# Editing a 65-residue minibinder against a bacterial methyltransferase domain

The target is a methyltransferase small domain-containing protein from the Terrabacteria group. Methyltransferases transfer methyl groups to other molecules. The binder is a minibinder of 65 residues, and both chains are numbered from their first residue.

Target sequence: MTTDRGVFSHGKLDTGTALLLNQAPPPPATGHLADIGCGTGAIALTLAQRSPQATVWAIDVNQRARELTHANAERLGLTNITVAAPDDVPDTVTFSAIWSNPPIRIGKSALHELLTTWLTRLDGTAILVVQKHLGSDSLQRWLISQGYPTDRLTSRAGYRLFEVTAAR

Starting binder sequence: MTEEEIKRKVEKVAEFLKGNETLRVYEEDGRLFAYDVKEKKVLAHWDLALMPVVEIKIYILKLIN

Predicted structure:
């Protein structure tokens, strides 16, 4: 049961991001969409391509990541992307979707704080991909305990893909 | 998807990679393969019937950035 994306990544291409992009349901056609911890922008660029009428926020604390994402967007001719540091996202913005391969290596406490920051602004669904053996089961339980219904969409190649629904 | 549409998609990705010395693309049976000539291995492949050219380019940028 594929999501009609038909992507197969072998070897060195990660893998978690590829799983997310291949298996995620279609993003909302309009509204604000976010990629948290955007890196080189693969998730944000894909959101922008799949939802050309949406505004995509590519968010990362790292300036080099933001510069690369911006350059990649320009090279691809994608214009519905705003690259931003977290503090530059206006407080009035809420998200119809959040897609993220979050930086799990920042530690559990920092990851929970990061997710709380953005999920409290979610009015729709989030798609998260995490490595299976880096605490994915405890992350799922934690999300549920915080009031976010969280389902596993798939698990492949040592990764789990979660669908997180906005709090009641 | 027609053979002509497949060829057109392959040509667009190949042109996007023009001048890159490491990564090459080739098509086989409706799939596009990205091959690293230095490591001598396939890094990724995509179903051309399902993947828009822009999304393939996004993956390619991740491979070379």
């Amino acid at each position: 049961m594929t999501t009609d994306r038909g992507v197969f990544s072998h070897g060195k291409l990660d893998t978690g991001t590829a799983l997310l992009l291949n298996q995620a349901p279609p993003p909302p056609a309009t509204g604000h969409l976010a990629d948290i911890g955007c890196g080189t922008g693969a998730i944000a660029l894909t959101l922008a391509q799949r939802s050309p009428q949406a505004t995509v926020w590519a968010i990362d604390v790292n300036q080099r990541a933001r510069e690369l994402t911006h350059a990649n967007a320009e090279r691809l001719g994608l214009t519905n992307i705003t690259v931003a540091a977290p503090d530059d996202v206006p407080d009035t913005v809420t998200f119809s979707a959040i897609w993220s391969n979050p930086p799990i290596r920042i530690g559990k406490s920092a990851l929970h704080e990061l997710l709380t920051t953005w999920l409290t602004r979610l009015d729709g669904t989030a798609i998260l991909v995490v490595q299976k053996h880096l605490g994915s089961d405890s992350l799922q339980r934690w999300l549920i305990s915080q009031g976010y219904p969280t389902d596993r969409l798939t698990s492949r190649a040592g990764y789990r893909l979660f669908e997180v629904t906005a709090a009641r | 998807m027609t053979e002509e549409e497949i060829k057109r998609k392959v040509e667009k990705v190949a042109e996007f990679l023009k001048g890159n010395e490491t990564l090459r693309v080739y098509e086989e049976d409706g799939r596009l393969f990205a091959y690293d000539v230095k490591e001598k291995k396939v890094l990724a492949h995509w179903d051309l019937a399902l993947m828009p050219v822009v999304e393939i380019k996004i993956y390619i940028l991740k491979l070379i950035n």

Every structure and every binding effect described here is a computed prediction; nothing has been measured in a laboratory.

## The site and the starting design

The binding site mixes greasy and charged surface. One edge is a target strand, G6 to S9, flanked by loops that carry R5, H10, K12, L13 and D14. Beside it lie target helices offering nonpolar residues such as A42, L45, L68 and L76, along with the positively charged R50 and R75.

The starting binder meets this site with three elements. Its strand 3, around L43 to D47, pairs backbone to backbone with the target strand. Its helix 2, from V54 to L63, lies over the target's helices and L13. Its helix 1 contributes F16, which packs against the target's R75 and L76. Between strand 3 and helix 2 runs a binder loop containing L50, M51 and P52.

Each variant below is compared with the working design, meaning the best design so far. An edit is carried forward only if it improves on that design.

## P52Y

The first variant replaces the proline at binder position 52 with tyrosine, and it is predicted to be very harmful. P52 sits in the loop just before helix 2, where it makes only slight contact with the target's Q49. With Y52, the model finds no placement it can trust. The much larger side chain may simply be hard to accommodate here. The working design remains the starting one.

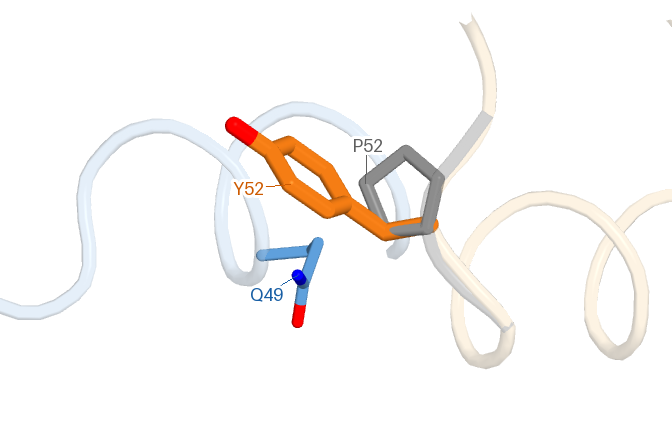
P52Y, with the old side chain in gray, the new one in orange and the target's Q49 in blue, the variant laid onto the earlier design's pose. Here and below, any dashes link polar atoms that lie close in one sampled model; only those that persist from model to model count as bonds in the text.

## L50K

Exchanging leucine for lysine at binder position 50 is expected to enhance affinity by a large margin. This residue is in the same loop, and both L50 and K50 pack against the target's R5. Elsewhere, the binder's E55 no longer packs on the target's Q49. These contacts do not explain the gain, particularly as lysine and R5 are both positively charged. L50K joins the working design.

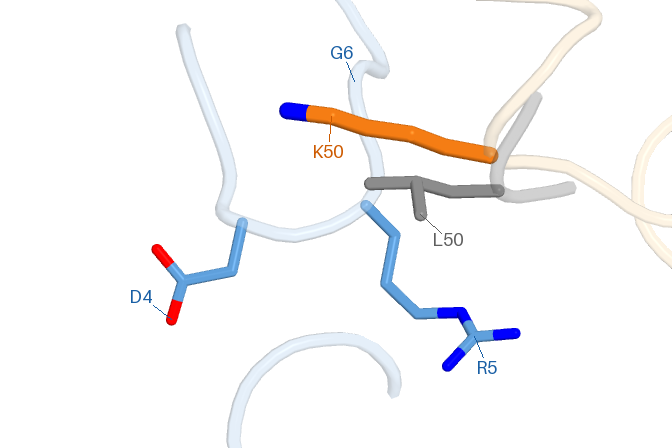
L50K at the binder's loop, with the target's D4, R5 and G6.

## E55L

Putting leucine in place of glutamate at binder position 55 is predicted to be very harmful. In the working design, E55 reaches from helix 2 to form salt bridges with two target arginines, R5 and R50. L55 leaves the model without a reliable pose. A likely reason is that a nonpolar side chain cannot make polar contacts with those arginines. E55 stays.

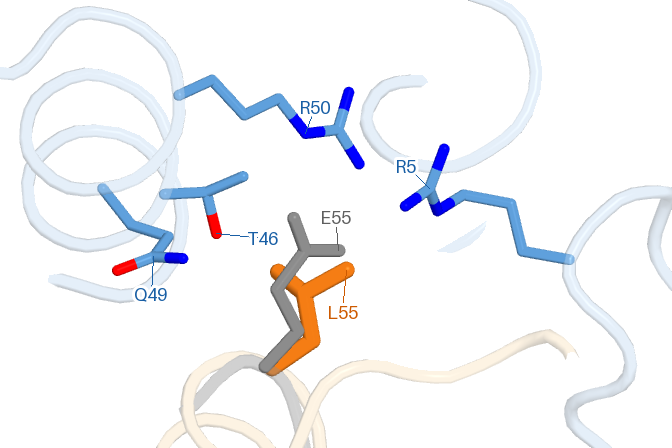
E55L beside the target's R5, T46, Q49 and R50, the variant laid onto the earlier design's pose.

## L43M

Methionine instead of leucine at binder position 43 is predicted to be harmless, with affinity about level. The residue lies on strand 3, and its backbone hydrogen bond with the backbone of the target's H10 survives the edit. Only the side chain's packing moves, from the target's K12 to H10. Both side chains are nonpolar and similar in size, which probably accounts for the small effect. With no improvement, L43 is retained.

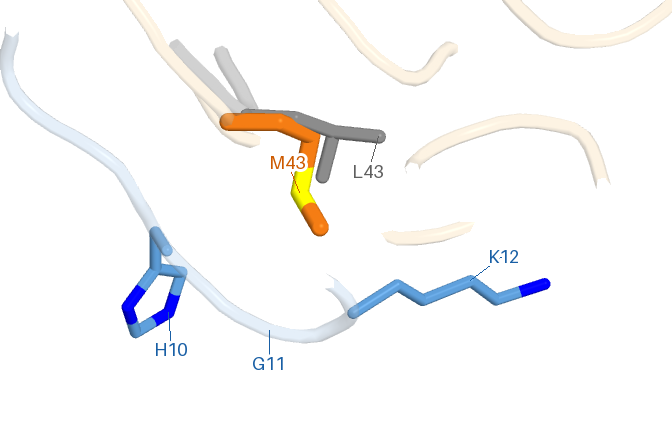
L43M on strand 3, with the target's H10, G11 and K12.

## R31E

Reversing the charge at binder position 31, from arginine to glutamate, is expected to leave affinity about the same. R31 sits on strand 2, where its side chain hydrogen-bonds to the backbone of the target's G6. E31 holds no lasting contact with the target. Other binder residues gain some: A44 packs on the target's L13, H45 hydrogen-bonds to H10, and D47 packs on G6. These may offset the lost bond. The working design keeps R31.

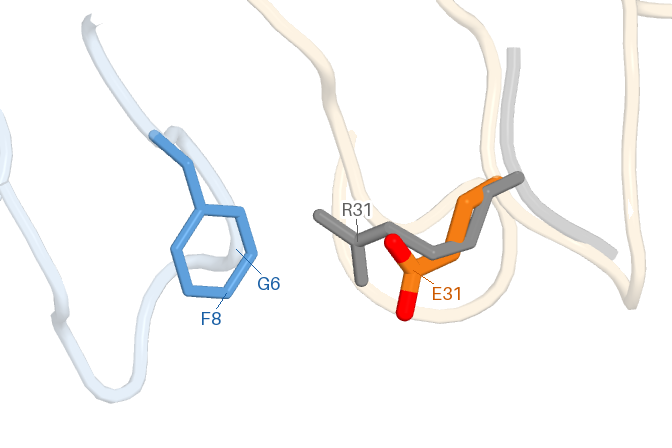
R31E on strand 2, with the target's G6 and F8.

## W46A

Trimming tryptophan to alanine at binder position 46 is expected to reduce affinity. On strand 3, W46 lays its broad aromatic side chain against the target's V7, whereas A46 touches F8 instead. Two further contacts disappear: the binder's R31 loses its hydrogen bond to the backbone of the target's G6, and Y59 no longer packs on V7. Alanine is probably too small to cover the nonpolar surface that tryptophan covers. W46 remains in place.

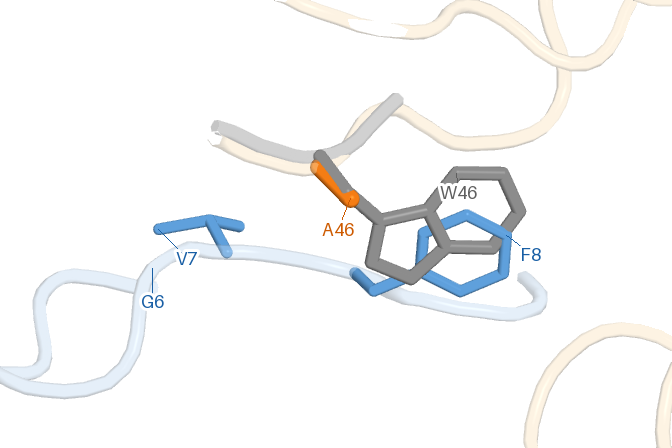
W46A on strand 3, with the target's G6, V7 and F8.

## E55I

Isoleucine at binder position 55 is predicted to be very harmful. As before, the glutamate it replaces bridges the target's R5 and R50 from helix 2. No convincing placement emerges for the I55 variant. Isoleucine shares leucine's shortcoming here: it has no polar group to offer the two arginines. The edit is dropped.

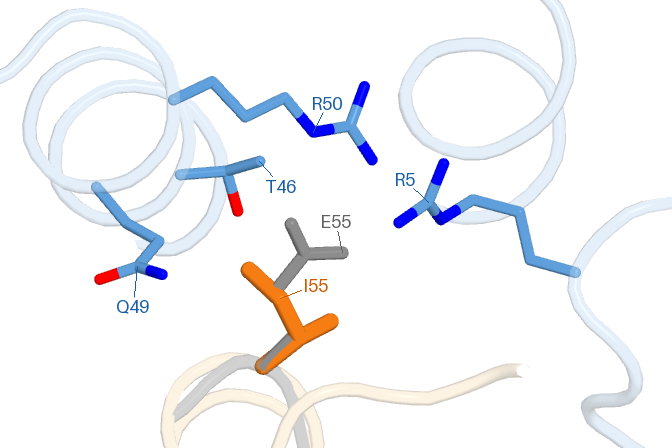
E55I beside the target's R5, T46, Q49 and R50, the variant laid onto the earlier design's pose.

## L61Y

A change from leucine to tyrosine at binder position 61 is expected to reduce affinity severely. L61, on helix 2, packs among the target's N72, R75 and L76. For Y61 the model offers no pose worth relying on. The bulkier, partly polar tyrosine may not fit the space that leucine fills. L61 is kept.

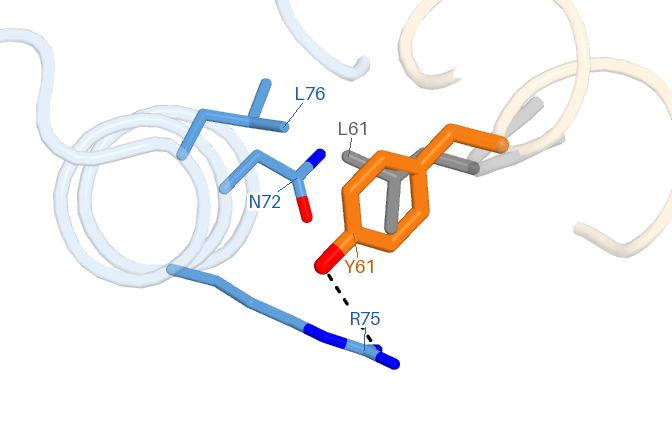
L61Y on helix 2, with the target's N72, R75 and L76.

## E55D

Aspartate at binder position 55, which keeps the negative charge on a shorter side chain, is predicted to be very harmful. E55 makes salt bridges with the target's R5 and R50, but the D55 variant yields no trustworthy pose. Since the charge is unchanged, the lost length is the likelier problem. The working design still carries E55.

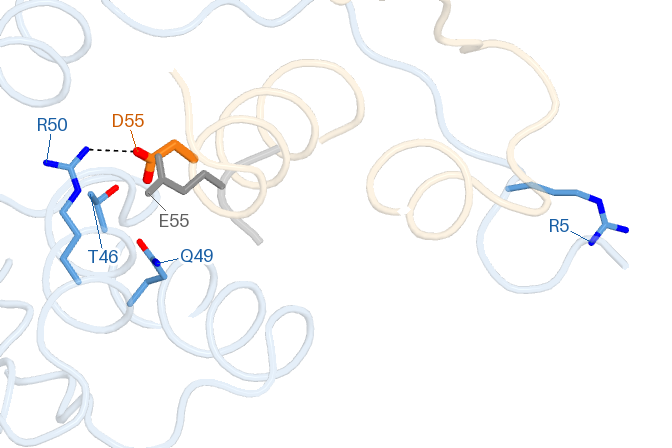
E55D, with the target's R5, T46, Q49 and R50.

## L17Q

Glutamine in place of leucine at binder position 17 is expected to cost a great deal of affinity. L17 is on helix 1 and just grazes the target's R75, yet with Q17 the predicted pose is no longer dependable. So slight a contact does not explain so large a loss. One possibility is that the greasy leucine matters more to the binder's own packing than to the target. L17 stays.

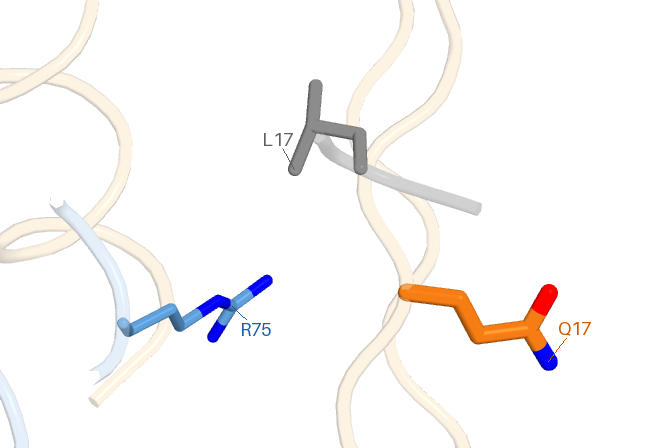
L17Q on helix 1, with the target's R75, the variant laid onto the earlier design's pose.

## Y59Q

Swapping tyrosine for glutamine at binder position 59 is predicted to be very harmful. From helix 2, Y59 packs on the target's V7 and L13 and hydrogen-bonds to N22. Q59 keeps only the packing on V7. A new contact between the binder's K62 and the target's D14 does not make up the difference. Glutamine lacks the aromatic ring, which probably leaves the nonpolar part of this surface poorly covered. The edit is not adopted.

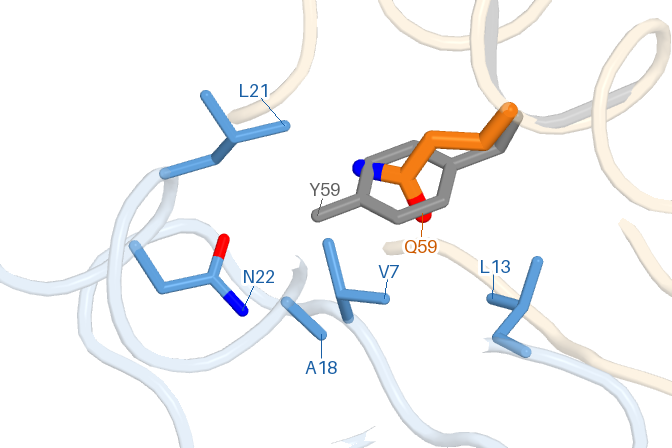
Y59Q on helix 2, with the target's V7, L13, A18, L21 and N22.

## E55Q

Glutamine at binder position 55 is predicted to be harmless, with affinity close to that of the working design. The salt bridges to the target's R5 and R50 give way to hydrogen bonds with T46 and R50. The binder's Y59 also gains packing on the target's L21, and K62 on D14, while R31 loses its bond to G6 and M51 its packing on R5. Glutamine is about as long as glutamate and still polar, which may be why it is tolerated where leucine, isoleucine and aspartate are not. E55 is retained.

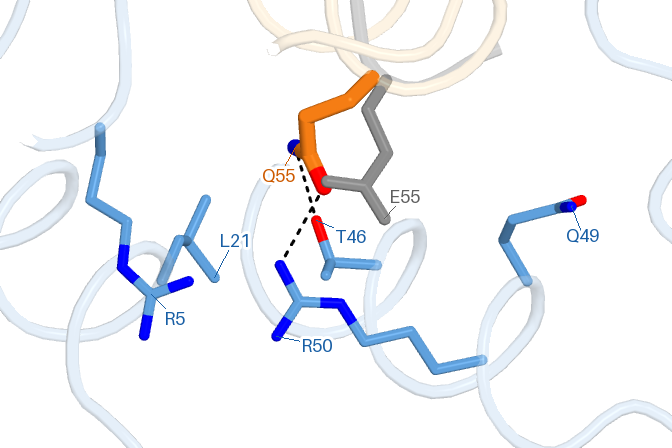
E55Q on helix 2, with the target's R5, L21, T46, Q49 and R50.

## F16E

Replacing phenylalanine with glutamate at binder position 16 is expected to reduce affinity. F16, on helix 1, packs on the target's R75 and L76, and its backbone hydrogen-bonds to R75. E16 keeps that backbone bond and adds a salt bridge with R75, but the packing goes. Backbone pairing is also lost between the binder's L43 and the target's H10, and between H45 and F8. The new charge pair apparently does not repay the loss of a large aromatic side chain. F16 stays.

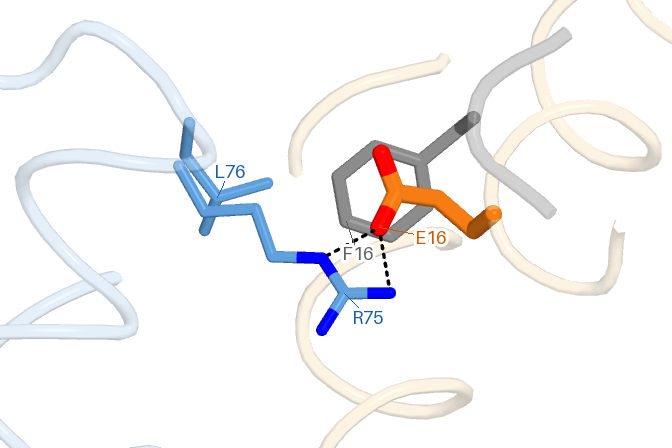
F16E on helix 1, with the target's R75 and L76.

## R31L

Leucine at binder position 31 is predicted to make little difference. Like glutamate there, it gives up the side-chain hydrogen bond to the backbone of the target's G6 and finds no steady partner. Again contacts appear elsewhere: the binder's H45 bonds to the target's H10, D47 packs on G6, and K62 packs on D14. Neither charge nor polarity seems essential at this position. R31 remains by default.

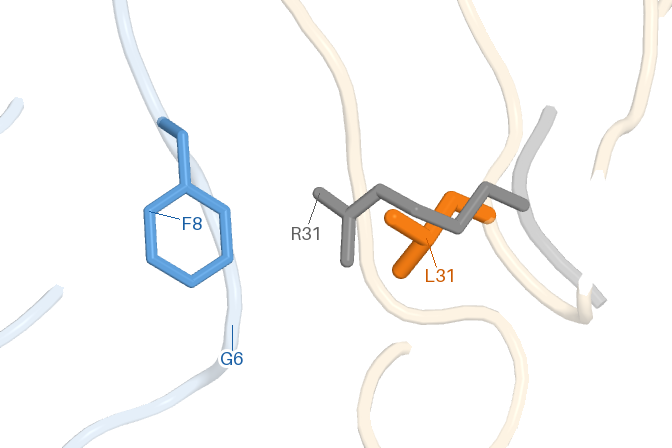
R31L on strand 2, with the target's G6 and F8.

## N65Q

Lengthening asparagine to glutamine at binder position 65, the last residue, is expected to enhance affinity. N65 hydrogen-bonds to the target's N72; Q65 keeps that bond and also packs on L68. The strand pairing shifts too, with the binder's L43 now bonding to the target's S9 rather than H10, and H45 to V7 rather than F8. A44 gains packing on F8, while R31 loses its bond to G6. The longer side chain's extra reach is a plausible source of the gain. N65Q joins L50K in the working design.

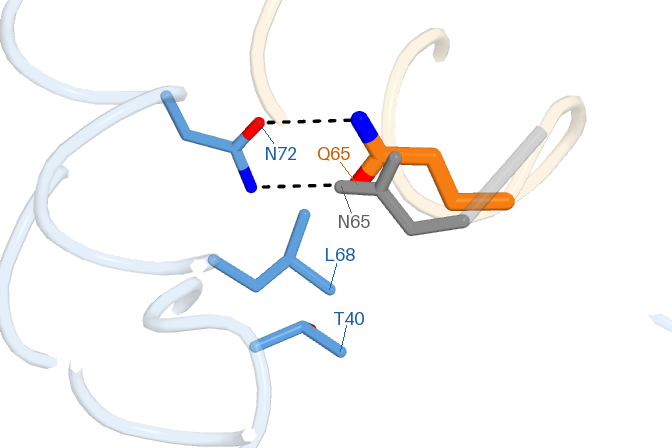
N65Q at the binder's end, with the target's T40, L68 and N72.

## K62Q

Glutamine for lysine at binder position 62 is predicted to be helpful. On helix 2, K62 and Q62 alike pack on the target's L13 and A42, so the direct contacts do not account for the gain. Around them, the binder's L43 pairs with the target's H10 again, R31 regains its bond to G6, and V42 packs on H10. The pairings of L43 with S9 and H45 with V7 are given up, as is A44's packing on F8. Perhaps an uncharged side chain sits more easily beside nonpolar L13 and A42. The working design now contains L50K, N65Q and K62Q.

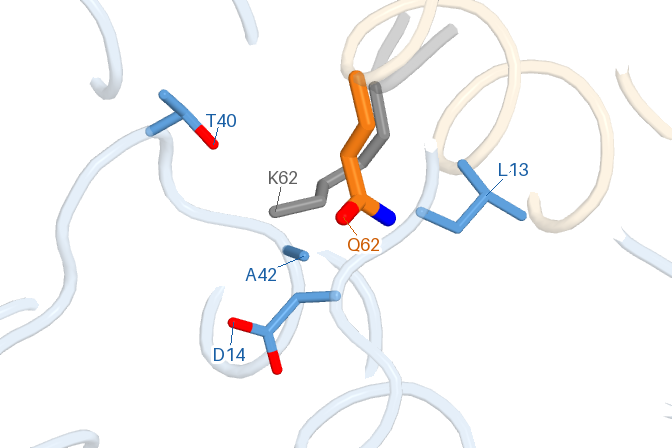
K62Q on helix 2, with the target's L13, D14, T40 and A42.

## D47N

Asparagine instead of aspartate at binder position 47 is predicted to be harmless, leaving affinity about even. The residue ends strand 3's pairing with the target, and its backbone bond moves from the target's G6 to R5. Its neighbors shift as well: L43 pairs with S9 and H45 with V7, while V42 loses H10 and K50 loses R5. The backbone can still pair without the side chain's charge, which may explain the small effect. D47 is kept.

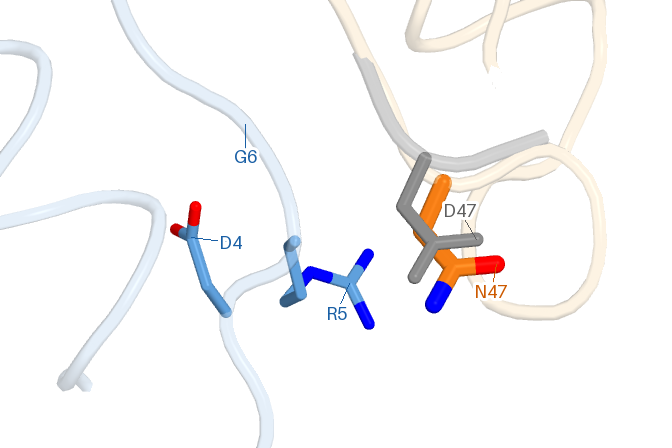
D47N on strand 3, with the target's D4, R5 and G6.

## L43Q

Glutamine at binder position 43 is expected to leave affinity essentially unchanged. Q43 preserves both the backbone pairing with the target's H10 and the packing on K12; only the binder's V42 loses its contact with H10. A polar side chain seems as acceptable here as a nonpolar one. The working design stands.

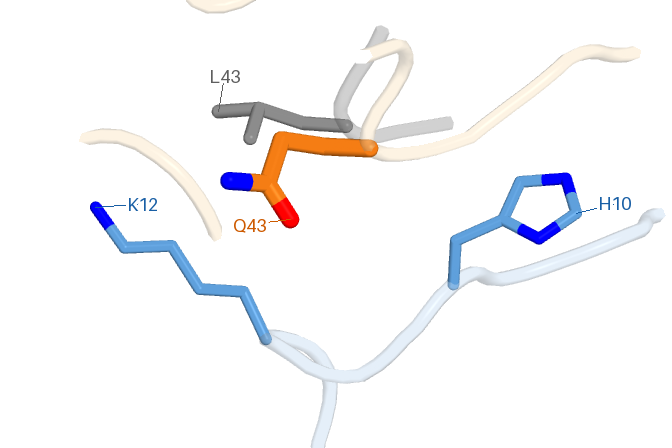
L43Q on strand 3, with the target's H10 and K12.

## The final design

The best design is the K62Q variant, which carries L50K, N65Q and K62Q. Its affinity is predicted to be far better than that of the starting design, and its modelled interface is confident.

Final binder sequence: MTEEEIKRKVEKVAEFLKGNETLRVYEEDGRLFAYDVKEKKVLAHWDLAKMPVVEIKIYILQLIQ

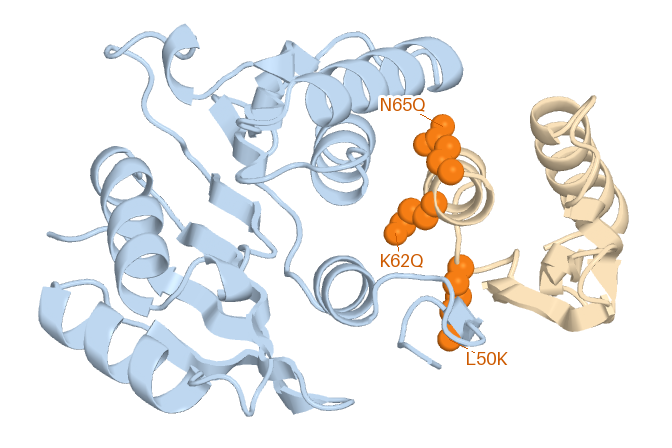
The whole final complex, with the target in pale blue, the binder in pale orange, and the side chains that differ from the start shown as orange spheres.

## What this target wants from a binder

The predictions favor a binder that covers the target's greasy surface with large nonpolar or aromatic side chains and meets its arginines with a polar group of the right length. On the binder, W46 and Y59 serve the area around the target's V7 and L13, while F16 and L61 serve R75 and L76. Avoid alanine at 46, glutamine at 59, glutamate at 16 and tyrosine at 61. At 16, even a new salt bridge does not compensate for the lost packing.

Position 55 is the most closely examined. It calls for a side chain that is both polar and long enough, facing the target's R5 and R50: glutamate or glutamine, but not leucine, isoleucine or the shorter aspartate.

Lysine at 50 and glutamine at 62 and 65 are favored over the original residues. Only at 65 do the contacts suggest why, through added packing on the target's L68, and even there the strand pairing shifts at the same time.

Strand 3's backbone pairing runs along the target's strand, and its side chains at 43 and 47 tolerate the changes tried, as does position 31 on strand 2. Such places offer freedom to adjust other properties. By contrast, P52 and L17 barely meet the target, yet the edits tried there are predicted to be very harmful, so a small contact is no assurance that a residue can be changed safely. The binder's I58 and L63 also pack on nonpolar target residues, but they remain untested here.